# A minibinder against a DUF177 domain-containing protein

## The starting design

The starting design was a helical, 71-residue minibinder against a DUF177 domain-containing protein from a Tissierellia bacterium. All structures and outcomes here were computed, not measured, with each design judged at its predicted interface.

Target sequence: MKKLISALQFQNSVEFDENYLLDLGGEGEDKAHIWGRLSREGQEYVLDYEGDALLSSTCDRCLEACQCSIHVDYCEQLDEETMEMGLEEIARQEFILQRPLQILCSQDCKGLCIHCGANLNKGACNCEAPVDPRLEKLLTLIKD

Starting binder sequence: QSKRERKRRKKFEMLQKKMIKLVKNKMKTKVYRLQFVFTLRRLFRLAKLDPDMRKELAVFREKVEEMMRRN

Here is the predicted structure of the unmutated complex.
Amino acid sequence: MKKLISALQFQNSVEFDENYLLDLGGEGEDKAHIWGRLSREGQEYVLDYEGDALLSSTCDRCLEACQCSIHVDYCEQLDEETMEMGLEEIARQEFILQRPLQILCSQDCKGLCIHCGANLNKGACNCEAPVDPRLEKLLTLIKD
Amino acid sequence: QSKRERKRRKKFEMLQKKMIKLVKNKMKTKVYRLQFVFTLRRLFRLAKLDPDMRKELAVFREKVEEMMRRN
Repeated sequence: MKKLISALQFQNSVEFDENYLLDLGGEGEDKAHIWGRLSREGQEYVLDYEGDALLSSTCDRCLEACQCSIHVDYCEQLDEETMEMGLEEIARQEFILQRPLQILCSQDCKGLCIHCGANLNKGACNCEAPVDPRLEKLLTLIKD
Repeated sequence: QSKRERKRRKKFEMLQKKMIKLVKNKMKTKVYRLQFVFTLRRLFRLAKLDPDMRKELAVFREKVEEMMRRN
């Protein structure tokens, strides 16, 4: 951030294109890319960027390893607190808030069979066989 | 400028929807807490210099607090 602000002494706008490894709430760090500009508008600084991150995770329905793509956009006048955070932390916070609440390997993930644990994306199972009525009752409670 | 204002308005509305989903989500993981804090902080920053957004945020905050009390 300080390097970009210093460049604004001689020009109204400075562009950036940065790659980071960020802790986005997973087990490790994930690749992130941001591009945009920092501008001086009178006495104020405006940060305007877009970014993409690729989060390594586990599908919430079928438990297979998967990746989740996160796109962000950001256009804000900076205050002192935000300027002191720096560009990397600003980006990390934006990617975290844009992280989906449920991570799926695909929109159409069929998940696991609740009776046998088979991955229904890889084919059908015989889970449509008769189910103990007492267990069926409990399974309806889990759906809620 | 007009484009910038439209981007900020769209973002403000998206974050309000995100906050509703977060409040309804009963998982209390570390990531959930970060998403909650960062979403709320972003909403306040967006509204800081926009009187209409500040009014909207005040009403929205009451809604969110009521939803949290019911849970």

Two binder helices lay against the target. On the first, Arg4, Lys7 and Lys11 formed salt bridges with acidic side chains, while Lys18 hydrogen-bonded to the target's backbone. On the second, Leu34, Gln35 and Phe38 gathered around target Ile96, Arg42 paired with target Glu76 and Glu94, and Lys48 met target Asp79. Each round made swaps in the working design, the best binder up to that point.

## Round 1: lysine in place of Arg42

With lysine in place of Arg42, the target was predicted to be held far more weakly. Lysine kept the salt bridges to target Glu76 and Glu94 but lost the packing against Tyr74, suggesting that arginine's flat guanidinium group offered more than charge. Binder Lys7 and Lys11 also let go of target Asp48 and Asp73. Arg42 stayed.

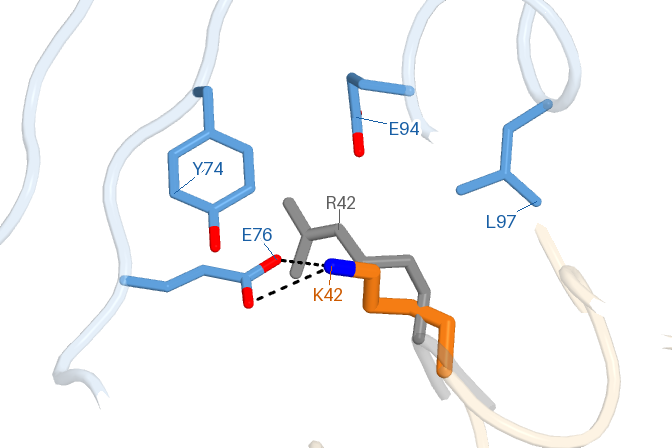
Lysine (orange) in place of Arg42 (gray), with target Tyr74, Glu76, Glu94 and Leu97 (blue). Throughout, dashed lines are the polar contacts of just the one model drawn; a bond that most other predictions lack is treated as absent in the text.

## Round 2: glutamate in place of Lys21

Predicted binding with glutamate in place of Lys21 was about the same. Either side chain on the first helix only grazed target Leu101, which probably explains why reversing the charge mattered little. The swap was not kept.

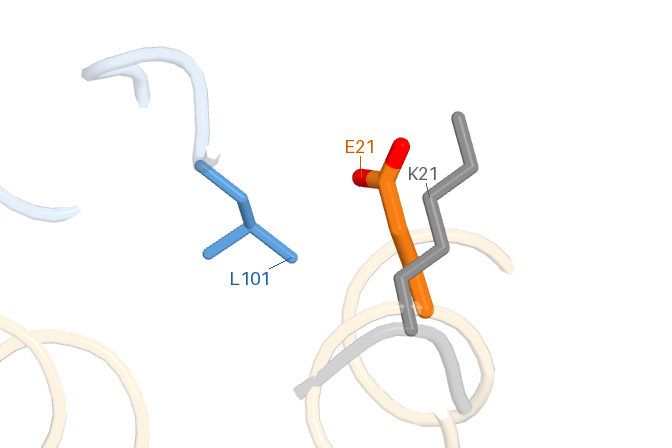
Glutamate in place of Lys21, with target Leu101.

## Round 3: valine in place of Arg45

Valine in place of Arg45 brought no real predicted gain or loss. On the second helix, arginine had merely brushed target Tyr74, Glu76, Asp79 and Thr82, so there seemed little to lose. Valine skimmed Thr82, which gained a hydrogen bond from binder Arg41. The working design stood.

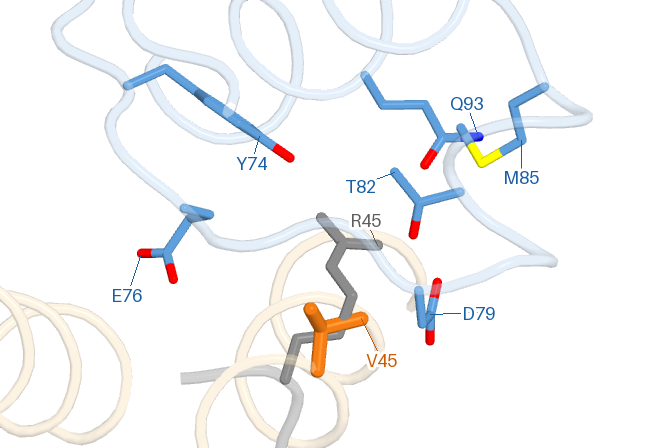
Valine in place of Arg45, with target Tyr74, Glu76, Asp79 and Thr82.

## Round 4: swaps to Ala4, Met21 and His42

Carrying alanine in place of Arg4, methionine in place of Lys21 and histidine in place of Arg42, the binder was predicted to be far weaker. Ala4 lost the contacts with target Glu41 and Cys75. The shorter, largely neutral His42 hydrogen-bonded to target Glu76 but gave up the salt bridges and Tyr74 packing. These losses plausibly outweighed Met21 settling against target Leu101, and all three swaps were dropped.

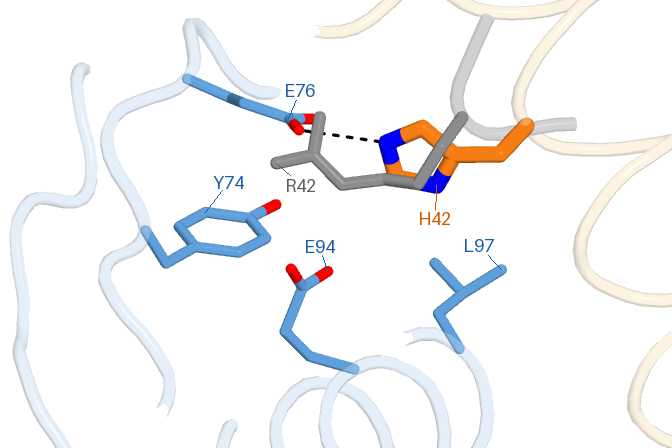
Histidine in place of Arg42, with target Tyr74, Glu76, Glu94 and Leu97.

## Round 5: swaps to Tyr8, Lys41 and Glu42

The set of tyrosine in place of Arg8, lysine in place of Arg41 and glutamate in place of Arg42 fell far below the working design in predicted binding. The variant could not be placed reliably on the target and was discarded. Arg8 and Arg41 had made only glancing contact, so repulsion between Glu42 and target Glu76 and Glu94 is a reasonable but unproven explanation.

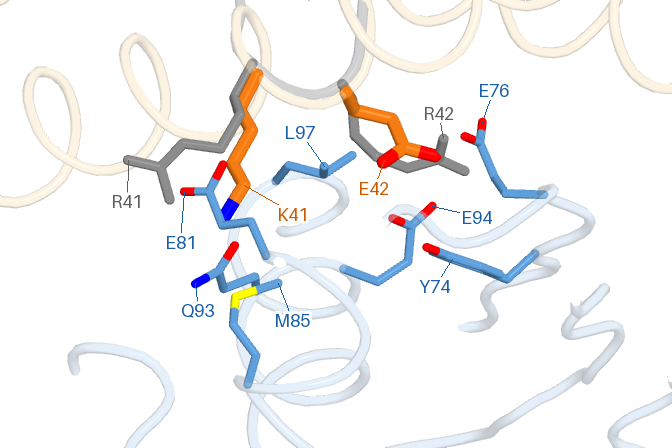
Glutamate in place of Arg42 and lysine in place of Arg41, laid onto the earlier pose, with target Tyr74, Glu76, Gln93 and Glu94.

## Round 6: glutamate in place of Lys7

With glutamate in place of Lys7, modelled binding underperformed the working design. The salt bridge to target Asp48 vanished, as expected when an acid replaces a base, and binder Lys11 lost its bridge to target Asp73. Lys7 was retained.

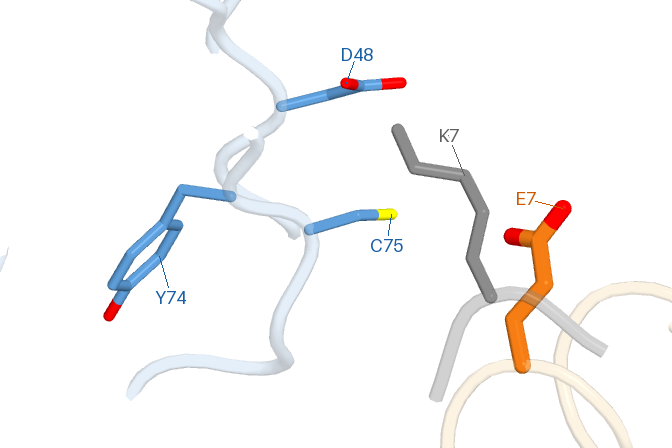
Glutamate in place of Lys7, with target Asp48, Tyr74 and Cys75.

## Round 7: phenylalanine in place of Leu49

With phenylalanine in place of Leu49, the target was predicted to be held more tightly. Leucine, on the second helix, had scarcely reached target Gln77. The larger ring lay across Gln77, Leu78 and Asp79, probably burying more surface. Elsewhere, contacts shifted: binder Lys7 took over from Lys11 in bridging to target Asp73, and Arg45 hydrogen-bonded to target Tyr74. This variant became the working design.

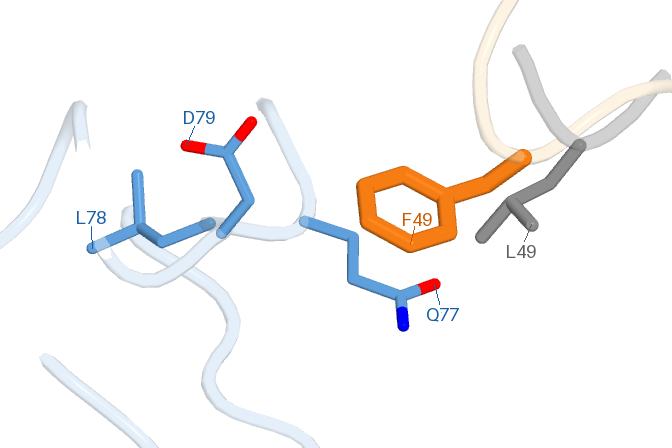
Phenylalanine in place of Leu49, with target Gln77, Leu78 and Asp79.

## Round 8: swaps to Phe22, Gly34 and Lys45

Predicted binding with phenylalanine in place of Leu22, glycine in place of Leu34 and lysine in place of Arg45 was far weaker. Phe22 still rested on target Leu101, and Lys45 traded target Tyr74 and Glu76 for Asp79, Glu81 and Thr82. Glycine, which tends to destabilize helices, lost the packing against target Ile96, while binder Lys18 lost its backbone hydrogen bonds. No single cause was isolated, and none of the swaps was kept.

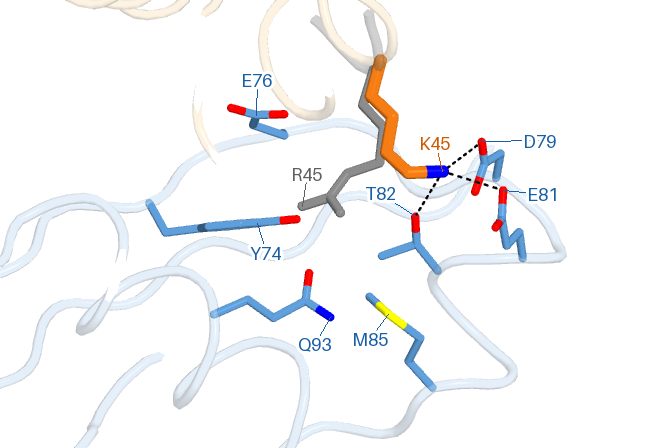
Lysine in place of Arg45, with target Tyr74, Glu76, Asp79, Glu81 and Thr82.

## Round 9: asparagine in place of Lys48

The variant with asparagine in place of Lys48 was one to drop, being predicted to bind worse. Lysine had lain against target Asp79 and formed a salt bridge with it. Asparagine, short and uncharged, found no lasting contact, and neighbouring Phe49 slipped off target Leu78.

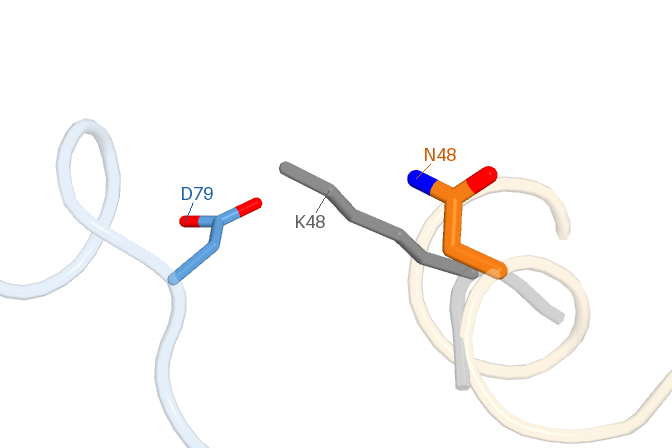
Asparagine in place of Lys48, with target Asp79.

## Round 10: swaps to Asn4, Ala34 and Leu49

Carrying asparagine in place of Arg4, alanine in place of Leu34 and leucine in place of Phe49, the binder was expected to be weaker. Asn4 kept target Cys75 but lost the Val46 packing and Asp48 salt bridge that arginine now made. Ala34 hardly reached target Ile96, and Leu49 covered only target Gln77. The smaller side chains probably buried less surface, and the set was rejected.

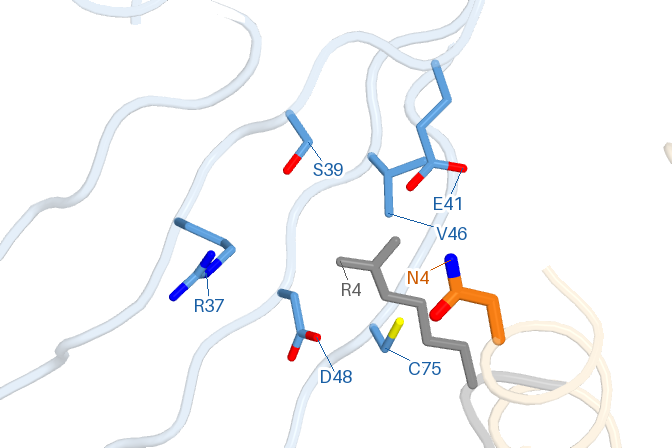
Asparagine in place of Arg4, with target Glu41, Val46, Asp48 and Cys75.

## Round 11: swaps to Gln18, Lys41 and His45

The set of glutamine in place of Lys18, lysine in place of Arg41 and histidine in place of Arg45 roughly matched the working design in predicted binding. Gln18 held the backbone of target Leu97 but released Arg99. Lys41 gained a hydrogen bond to target Gln93, and His45 exchanged polar contacts with target Tyr74 and Glu76 for the Gln77 backbone. Gains and losses may have cancelled, and nothing was carried forward.

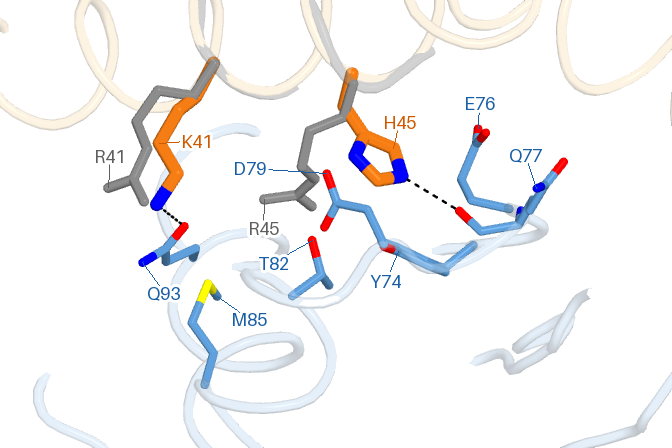
Histidine in place of Arg45 and lysine in place of Arg41, with target Tyr74, Glu76, Gln77 and Gln93.

## Round 12: methionine in place of Arg4

With methionine in place of Arg4, computed binding was about level with the working design. Methionine lost the salt bridge to target Asp48 yet still lay against Val46 and Cys75, suggesting that a long side chain could serve here without a charge. Arg4 remained.

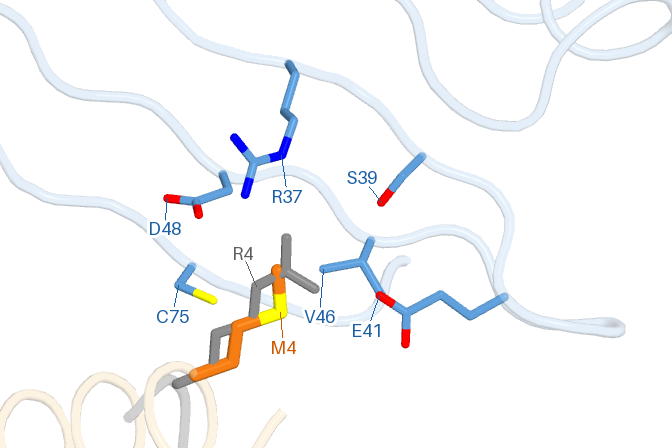
Methionine in place of Arg4, with target Val46, Asp48 and Cys75.

## Round 13: swaps to Tyr4, Tyr18 and Trp35

With tyrosine in place of both Arg4 and Lys18, and tryptophan in place of Gln35, the target was predicted to be held far more weakly. No dependable binding arrangement emerged, leaving no new contacts to interpret. Lys18 had hydrogen-bonded to the backbone of target Leu97 and Arg99, and Gln35 to that of Ile96 and Arg99. Bulky rings may have fitted these sites poorly. The swaps were discarded.

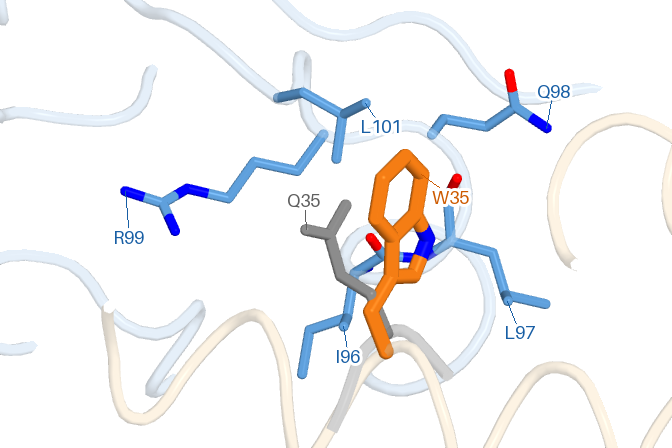
Tryptophan in place of Gln35, with target Ile96, Leu97 and Arg99.

## Round 14: swaps to Ala11, Leu18 and Arg48

Predicted binding with alanine in place of Lys11, leucine in place of Lys18 and arginine in place of Lys48 was far weaker. Ala11 lost target Asp73 and Glu94, while Arg48 preserved the bridge to target Asp79. Leu18 leaned on target Leu97, but its hydrocarbon side chain could not hydrogen-bond to the backbone. The lost polar contacts may have contributed, and the working design was unchanged.

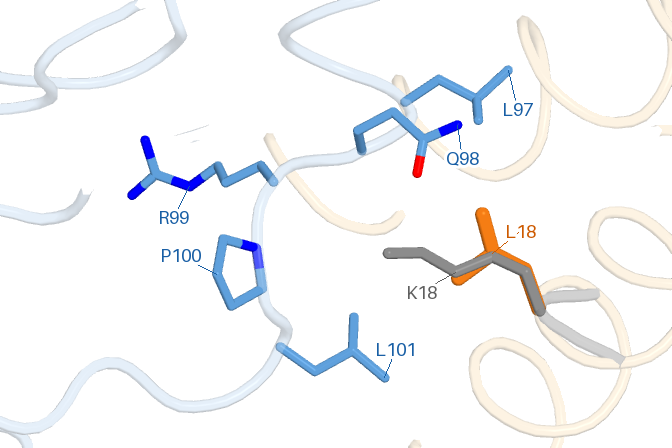
Leucine in place of Lys18, with target Leu97, Gln98 and Arg99.

## Round 15: arginine in place of Lys18

Arginine in place of Lys18 gave essentially no predicted gain or loss. Also a long hydrogen-bond donor, arginine preserved the bonds to the backbone of target Leu97 and Arg99. Its added packing against Leu97 and Gln98 brought no evident benefit, so Lys18 stayed.

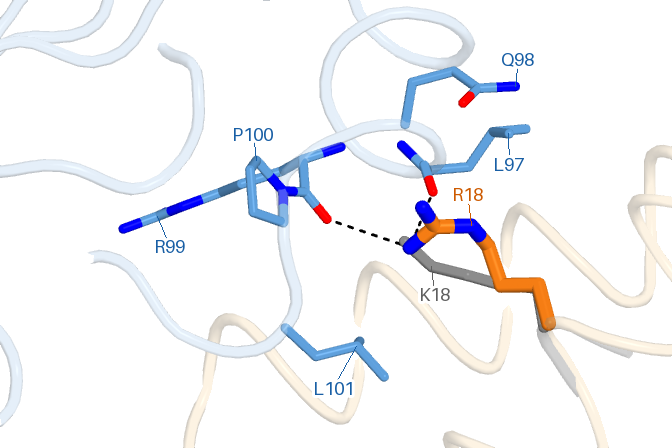
Arginine in place of Lys18, with target Leu97, Gln98 and Arg99.

## Round 16: swaps to Met11, Gln14 and Met32

Carrying methionine in place of Lys11, glutamine in place of Met14 and methionine in place of Tyr32, the binder was predicted to be stronger. Met32 nestled against target Leu101, where tyrosine had made no steady contact. Met11 gave up the polar contacts with target Asp73 and Glu94, and Gln14 lost a faint touch on target Gln98. Binder Lys7 newly engaged target Tyr74, although Leu34 eased off target Ile96. New packing may have outweighed the losses, but no swap can be credited alone. All three were kept.

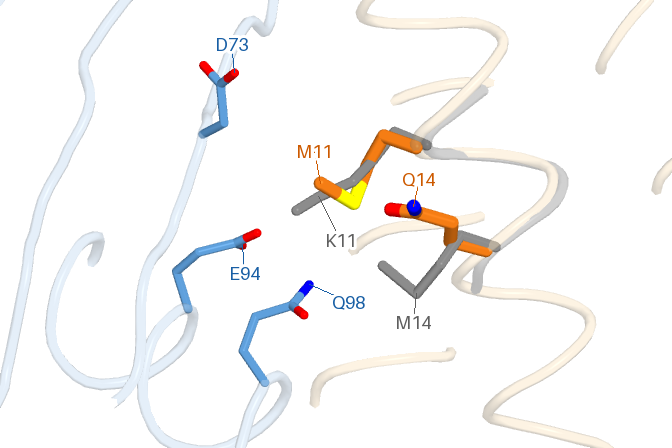
Methionine in place of Lys11 and glutamine in place of Met14, with target Asp73, Glu94 and Gln98.

## The final design

The best design combined Met11, Gln14, Met32 and Phe49, and was predicted to bind far better than the start, with a confidently modelled interface.

Final binder sequence: QSKRERKRRKMFEQLQKKMIKLVKNKMKTKVMRLQFVFTLRRLFRLAKFDPDMRKELAVFREKVEEMMRRN

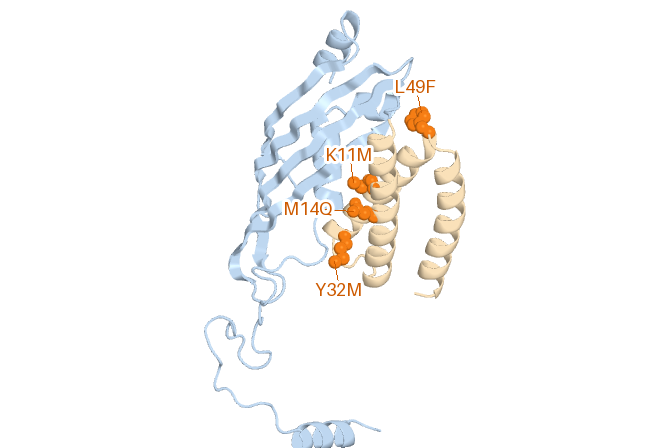
The final complex, with the target pale blue, the binder pale orange and side chains that differ from the start as orange spheres.

## What this target wants from a binder

The predictions favored positive side chains facing the target's acids: Lys7 at target Asp48 and Asp73, Lys48 at target Asp79, and Arg42 at target Glu76 and Glu94, where even lysine fell far short. Charge appeared dispensable at binder position 4 and, alongside other swaps, at position 11, with methionine accepted at both.

They also favored an aromatic ring at binder position 49, covering target Gln77 to Asp79. The best design retained Phe38 against target Ile96 and Leu97, placed Leu22 and Met32 against target Leu101, and reached the target's backbone through hydrogen-bond donors at positions 18 and 35, with lysine or arginine serving at 18.

The predictions argued against an acid at binder position 7, replacing Arg42, or a short neutral residue at 48. More tentatively, since these swaps came only in combinations, they disfavored tiny side chains at 34 and hydrophobic or aromatic replacements at 18 and 35.